# Designing a minibinder against a Campylobacter OmpR/PhoB-type domain

How should a small helical protein cover a surface where oily and polar groups lie side by side? This site on an OmpR/PhoB-type domain-containing protein from Campylobacter mixes aromatic and aliphatic side chains with amides, hydroxyls and charges, and covering any of them displaces water.

Target sequence: MATKDIFESRIKFKEIYEYDMKSKQLLKNGEEVQMPKNEAKLFFLLVSNIEKVVSYEVIENYVWSEKSMSNEALRMTIKKIRAKTDADLIKNISGVRYRLSGSN

Starting binder: SRRMRRLMRRKFKELADLVEKLIEAGNSGEAEKYKKQIEEVLKKMFKILKKNPKRNRQYIKFAKAAEIAFKAGDLELAYIVAKDIVEQLQ

This is the structural model for those sequences.
Amino acid sequence: MATKDIFESRIKFKEIYEYDMKSKQLLKNGEEVQMPKNEAKLFFLLVSNIEKVVSYEVIENYVWSEKSMSNEALRMTIKKIRAKTDADLIKNISGVRYRLSGSN
Amino acid sequence: SRRMRRLMRRKFKELADLVEKLIEAGNSGEAEKYKKQIEEVLKKMFKILKKNPKRNRQYIKFAKAAEIAFKAGDLELAYIVAKDIVEQLQ
């Protein structure tokens, strides 16, 4: 399938969610979940890479393009998404981590 | 400015189109050609943007996001990011 169709697709997951890549609209049990700008951008990035790691550096530059991302801002954005969806949904997406080579 | 916005929208569109071609090329002999063209577009973008880094902060961060995805070999992420930035800059 040509990559141009990726923005015409709808992604269905966890039986009750449906996501439209073009409109960035999330449905939960057929009802729209309202997500403000940063929540919508973060969710778009994570769902487009469902089950894959997305680095904090991509998140910071893509989602917080106008200002710096603090750790608190990221955690709060995730918390707000979880409150509007399910706690375990973010758990499945939020496997992002950095590896520290701190062995001596 | 509206002029910088139009220029960057055009550059991100060019970048998205090249990443798409690289995805389609797979491991063919044309893949290296598209990788070099992507690197050239990114280099030109950063050269323009870094002349006024504070004013162009958002564009620099957008270009960094696409570059990071591209260098990590995550071509689908690079494509999605670049394509969506074109929409944001409409």

Binder helix 4 lies against target I6, F7, F44, S48 and Y62. Helix 3 runs along target E57, V58 and N61 and the loop from W64 to S68, while helix 1 reaches target T3.

All structures and outcomes here are computed predictions, with nothing measured in a lab. Each mutant is compared with the parent sequence, the best design up to that point. Changes always refer to the binder.

## 1. Q58H+I68N

On helix 3, Q58 hydrogen-bonds to target S65 and E66, and I68 rests against target E57 and V58. Computed binding goes down sharply, so the parent sequence stays.

H58 keeps the bond to target S65 but not to E66, and N68 only grazes the surface. Lost hydrogen bonding, lost nonpolar contact or both could be responsible.

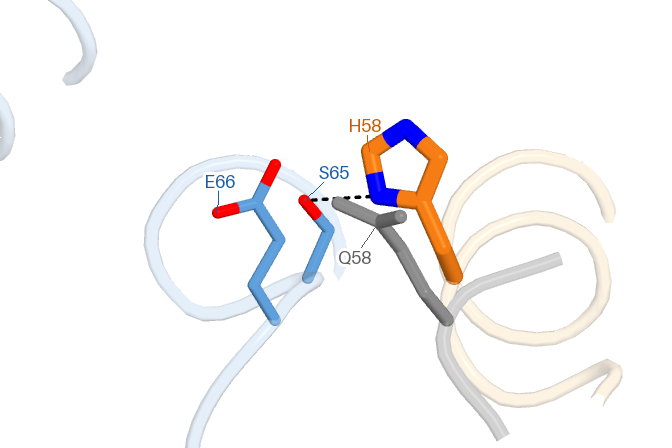
Q58H beside target S65 and E66, with the old side chain gray, the new one orange and target residues blue. In every panel, a dashed line is a polar contact in that particular model; some don't hold up in repeat predictions, and the text doesn't count them.

## 2. D74N+E76L

Loop residue D74 hardly reaches target N49, and E76 on helix 4 only brushes target K52. The mutant is predicted to bind more tightly and becomes the parent sequence.

N74 hydrogen-bonds to target N49, L76 settles against target I6, and binder E20 picks up target K4. Two poorly engaged acids have become interface residues, and either may explain the gain.

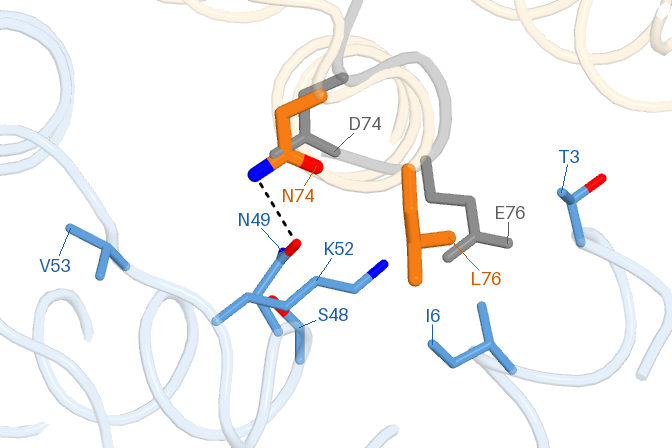
D74N+E76L with target I6, N49 and K52.

## 3. I68L+K83Y

I68 touches target E57 and V58, while K83 on helix 4 lies against target F7. The pair is predicted to be neutral and is not kept.

L68 retains only target E57, and Y83 still meets target F7. Small gains and losses elsewhere may cancel out.

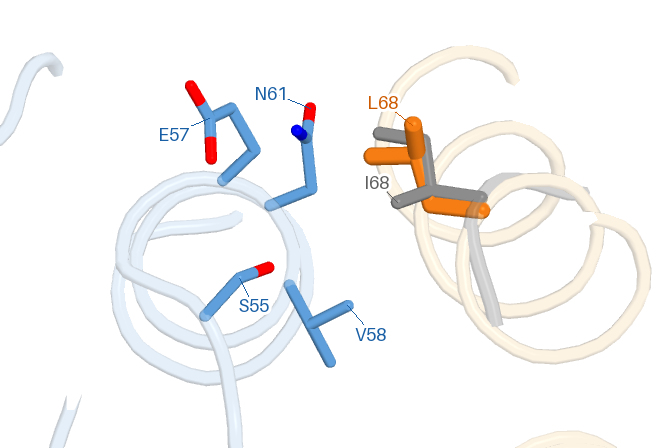
I68L with target E57, V58 and N61.

## 4. A69L+Y79F

A69 on helix 3 scarcely reaches target V58, and Y79 on helix 4 contacts target T3 and F7. Computed binding goes up, and both changes enter the parent sequence.

L69 now presses against target V58, while F79 keeps target T3. Binder F62 and K64 gain contact with target Y62 and N61, respectively, although binder L77 leaves V58. Leucine plausibly fills space that alanine leaves empty, but this pair cannot apportion the credit.

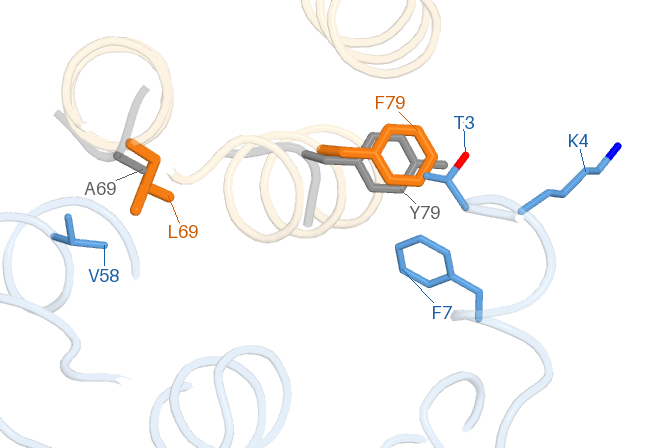
A69L+Y79F with target T3, F7 and V58.

## 5. L76V+K83G

On helix 4, L76 contacts target I6 and K83 contacts target F7. Computed binding is about the same, and the parent sequence stands.

Both shorter residues nearly lose their partners, and binder I23 leaves target T3. These contacts may contribute little.

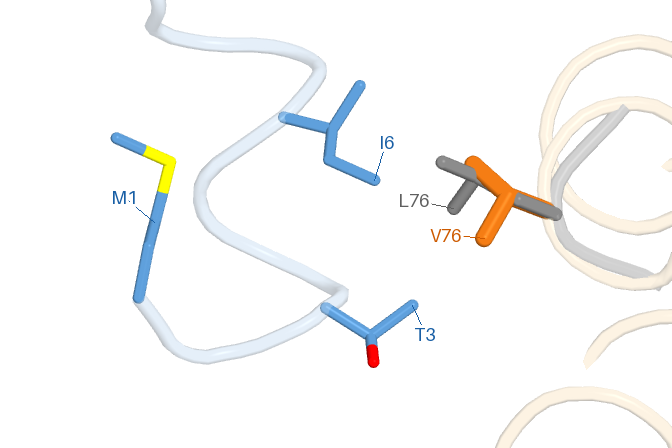
L76V near target M1, T3 and I6.

## 6. L77E+I80Y

Also on helix 4, L77 touches target L45, S48 and N49, and I80 sits among target I6, F7, F44 and S48. The pair is predicted to weaken binding and is dropped.

E77 hydrogen-bonds to target N49 but gives up L45 and S48. Y80 bonds to the backbone of target I6 and reaches M21, but no longer packs against I6 or F7. Binder helix 1 shifts from target T3 to F7. The new hydrogen bonds apparently fail to repay the disturbed packing.

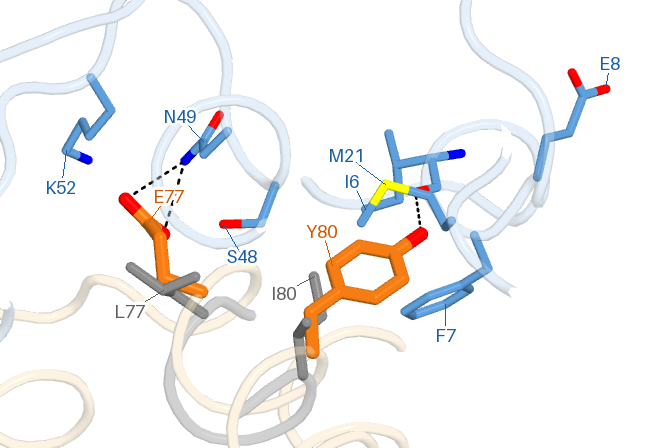
L77E+I80Y with target I6, F7, M21, S48 and N49.

## 7. E20Q+R57S

E20 on helix 1 hydrogen-bonds to target T3. R57 on helix 3 lies along target K67 and bonds to S68. The predicted effect is neutral, so neither change is kept.

Q20 preserves the bond to target T3, as an amide can. S57 has no lasting contact, which suggests that the arginine is dispensable.

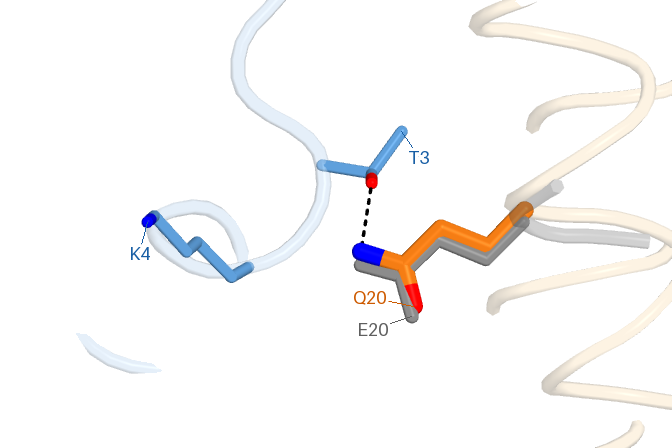
E20Q beside target T3 and K4.

## 8. I23F+F79Y

I23 on helix 1 and F79 on helix 4 both touch target T3. The mutant is predicted to bind about as well as the parent sequence, which remains in place.

F23 loses steady contact, and Y79 only skims target I6 and F7. Packing around target T3 seems to matter little.

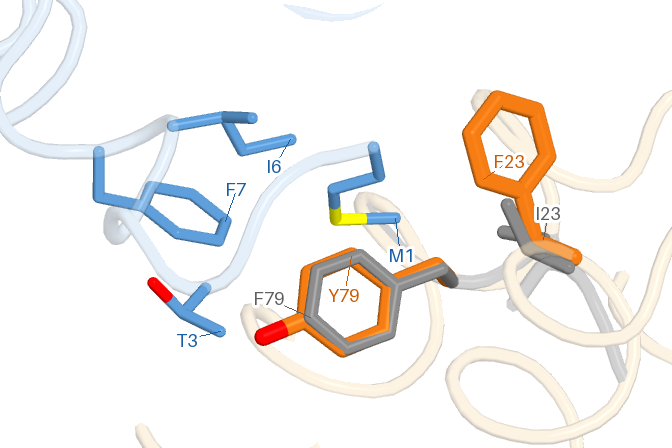
I23F+F79Y with target T3, I6 and F7.

## 9. K44E+I68L

K44 on helix 2 has no stable target partner, whereas I68 meets target E57 and V58. Computed binding holds level, and the changes are set aside.

L68 keeps both partners, and binder E44 stays unengaged. Leucine, similar in size and equally nonpolar, appears to stand in for isoleucine.

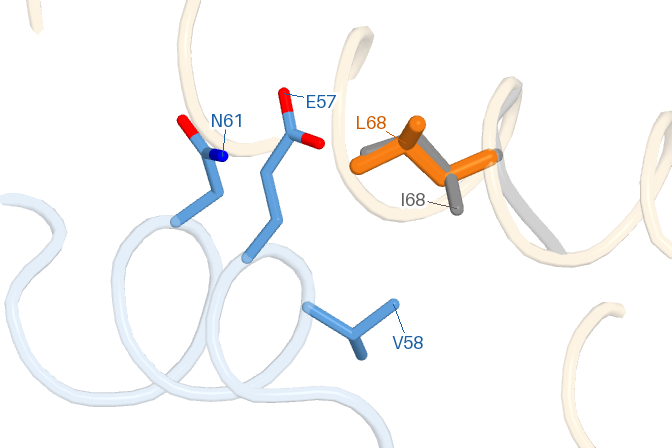
I68L against target E57, V58 and N61.

## 10. K43E+I68L

K43 on helix 2 also lacks a steady partner, and I68 again starts against target E57 and V58. This pair is predicted to be neutral too, and is not carried forward.

Binder E43 remains unengaged while L68 preserves the packing. Reversing a charge in this part of helix 2 probably has little effect on the interface.

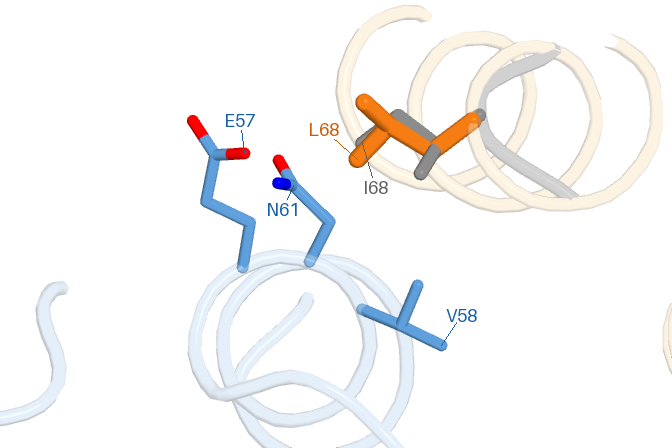
I68L and nearby target E57, V58 and N61.

## 11. N74H+I80M

N74 hydrogen-bonds to target N49, and I80 nestles among target I6, F7, F44 and S48. Computed binding hardly moves, leaving the parent sequence as it is.

H74 loses the bond, while M80 keeps all of isoleucine's partners and adds target M21. A flexible nonpolar chain seems to fit, although a gain here could mask a loss at position 74.

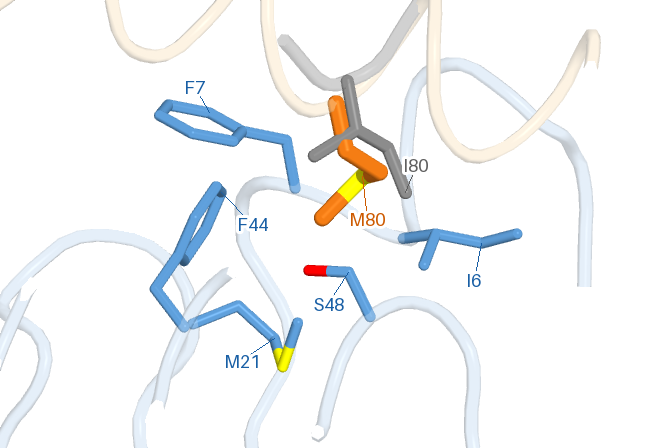
I80M among target I6, F7, M21, F44 and S48.

## 12. L69Y+I80D

L69 rests on target V58, and I80 covers the patch around target I6, F7 and F44. The mutant is predicted to bind far worse and is discarded.

No reliable bound arrangement emerges, so the new contacts are unknown. Burying aspartate's charge among nonpolar groups is likely costly, and tyrosine may also crowd position 69.

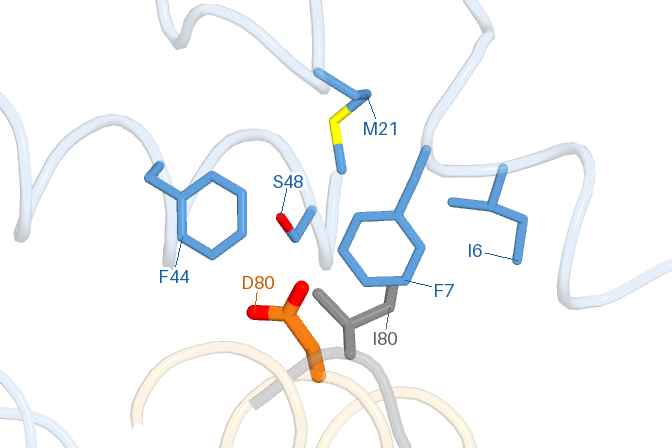
I80D laid onto the parent sequence's pose, with target I6, F7, M21, F44 and S48.

## 13. K61N+K83M

Binder K61 on helix 3 touches target N61 and S65 and hydrogen-bonds to the backbone of target W64 and K67. K83 lies on target F7. The changes are predicted to be neutral and are not adopted.

Binder N61 keeps the packing and bonds to the backbone of target S65 instead, while M83 still covers target F7. Neither lysine's charge appears essential.

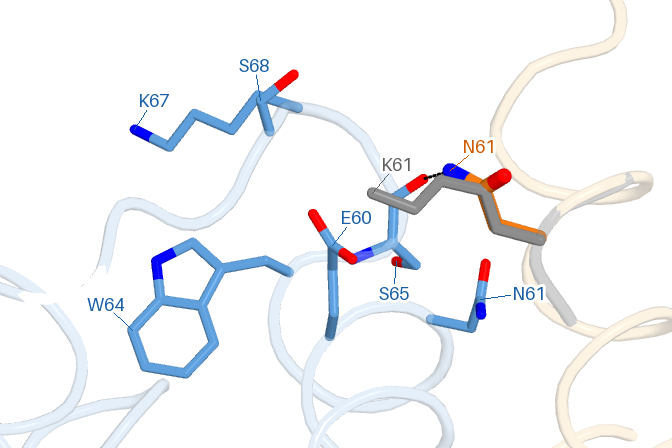
K61N with target N61, W64, S65 and K67.

## 14. L77W+F79H

L77 contacts target L45, S48 and N49, and F79 contacts target T3. The pair is predicted to be deleterious, so the parent sequence is retained.

W77 spreads onto target K52, V53 and V54 and hydrogen-bonds to target S48 and the L45 backbone. H79 still touches target T3, but binder N74 loses its bond to target N49. The contacts do not readily explain the decline; tryptophan's bulk or histidine's polarity may contribute.

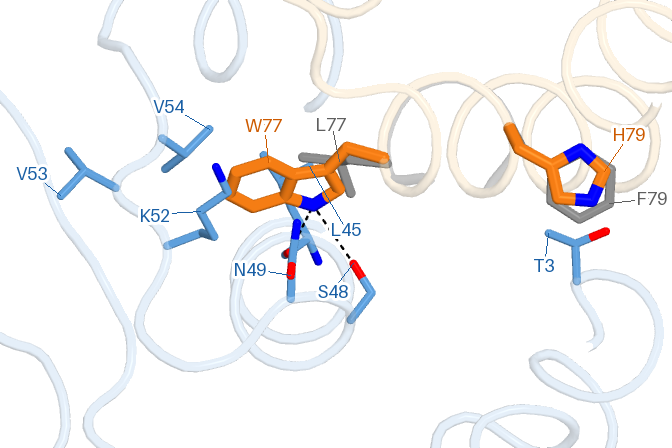
L77W+F79H with target T3, L45, S48, N49 and V54.

## 15. K50N+F79Y

K50 on helix 2 makes no persistent contact, and F79 rests on target T3. Computed binding is essentially unchanged, and neither change is kept.

N50 stays unengaged, and Y79 touches target T3 and F7. Restoring tyrosine again has no evident cost, which points to A69L as the likelier source of the gain in mutant 4.

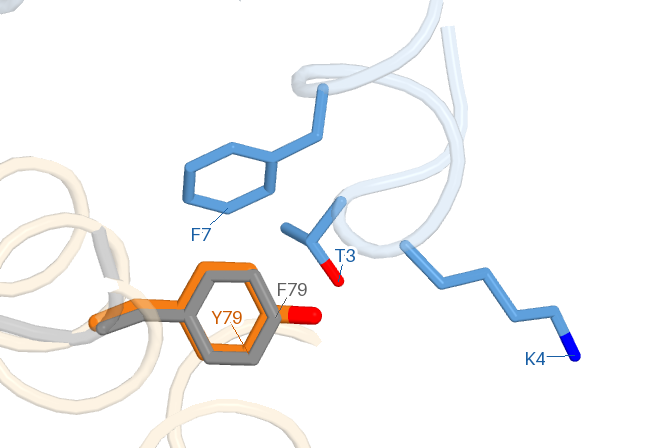
F79Y beside target T3, K4 and F7.

## 16. I80R+V81M

I80 contacts target I6, F7, F44 and S48, and its helix 4 neighbor V81 touches target Y62. The mutant is predicted to bind more weakly and is not kept.

R80 hydrogen-bonds to the backbone of target I6 and S48 but abandons F7 and F44. M81 keeps target Y62 and adds L45, while binder E20 loses target T3. A charge in the nonpolar patch is a plausible cause, though V81M may share the blame.

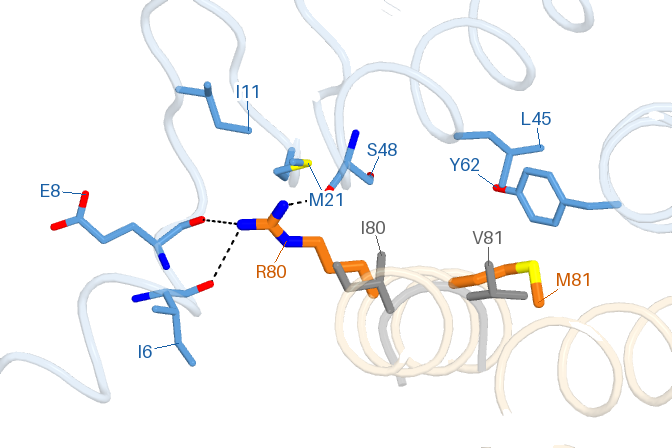
I80R+V81M with target I6, M21, L45, S48 and Y62.

## What this target wants from a binder

The best design is mutant 4, which carries A69L+D74N+E76L+Y79F and is predicted to bind far better than the starting binder.

Final sequence: SRRMRRLMRRKFKELADLVEKLIEAGNSGEAEKYKKQIEEVLKKMFKILKKNPKRNRQYIKFAKAAEILFKAGNLLLAFIVAKDIVEQLQ

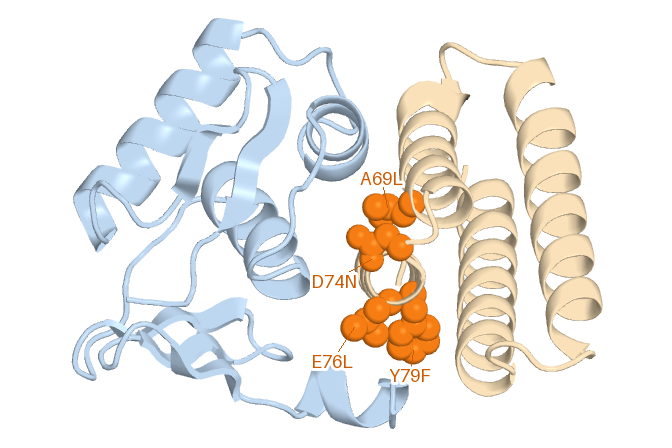
The final complex, with the target pale blue, the binder pale orange and the side chains of A69L+D74N+E76L+Y79F as orange spheres.

The predictions favor a nonpolar core on binder helices 3 and 4. Position 80 suits isoleucine or methionine against target I6, F7 and F44. Leucine suits position 77 beside target L45 and position 69 against target V58, and position 68 accepts isoleucine or leucine. Binder F62, A65, V81 and I85 surround target Y62.

Polar links border this core: binder Q58 to target S65, N74 to target N49, and D84 to target K24 and Y62, although none is tested alone. The predictions prefer asparagine and leucine together at binder positions 74 and 76 over the original acids. They allow phenylalanine or tyrosine at 79 and considerable variety at 83.

The predictions disfavor charged or bulky aromatic residues at binder positions 77 and 80, as well as Q58H+I68N, with the caution that every change is made alongside another. In these models, added hydrogen bonds do not make up for disturbing the nonpolar core.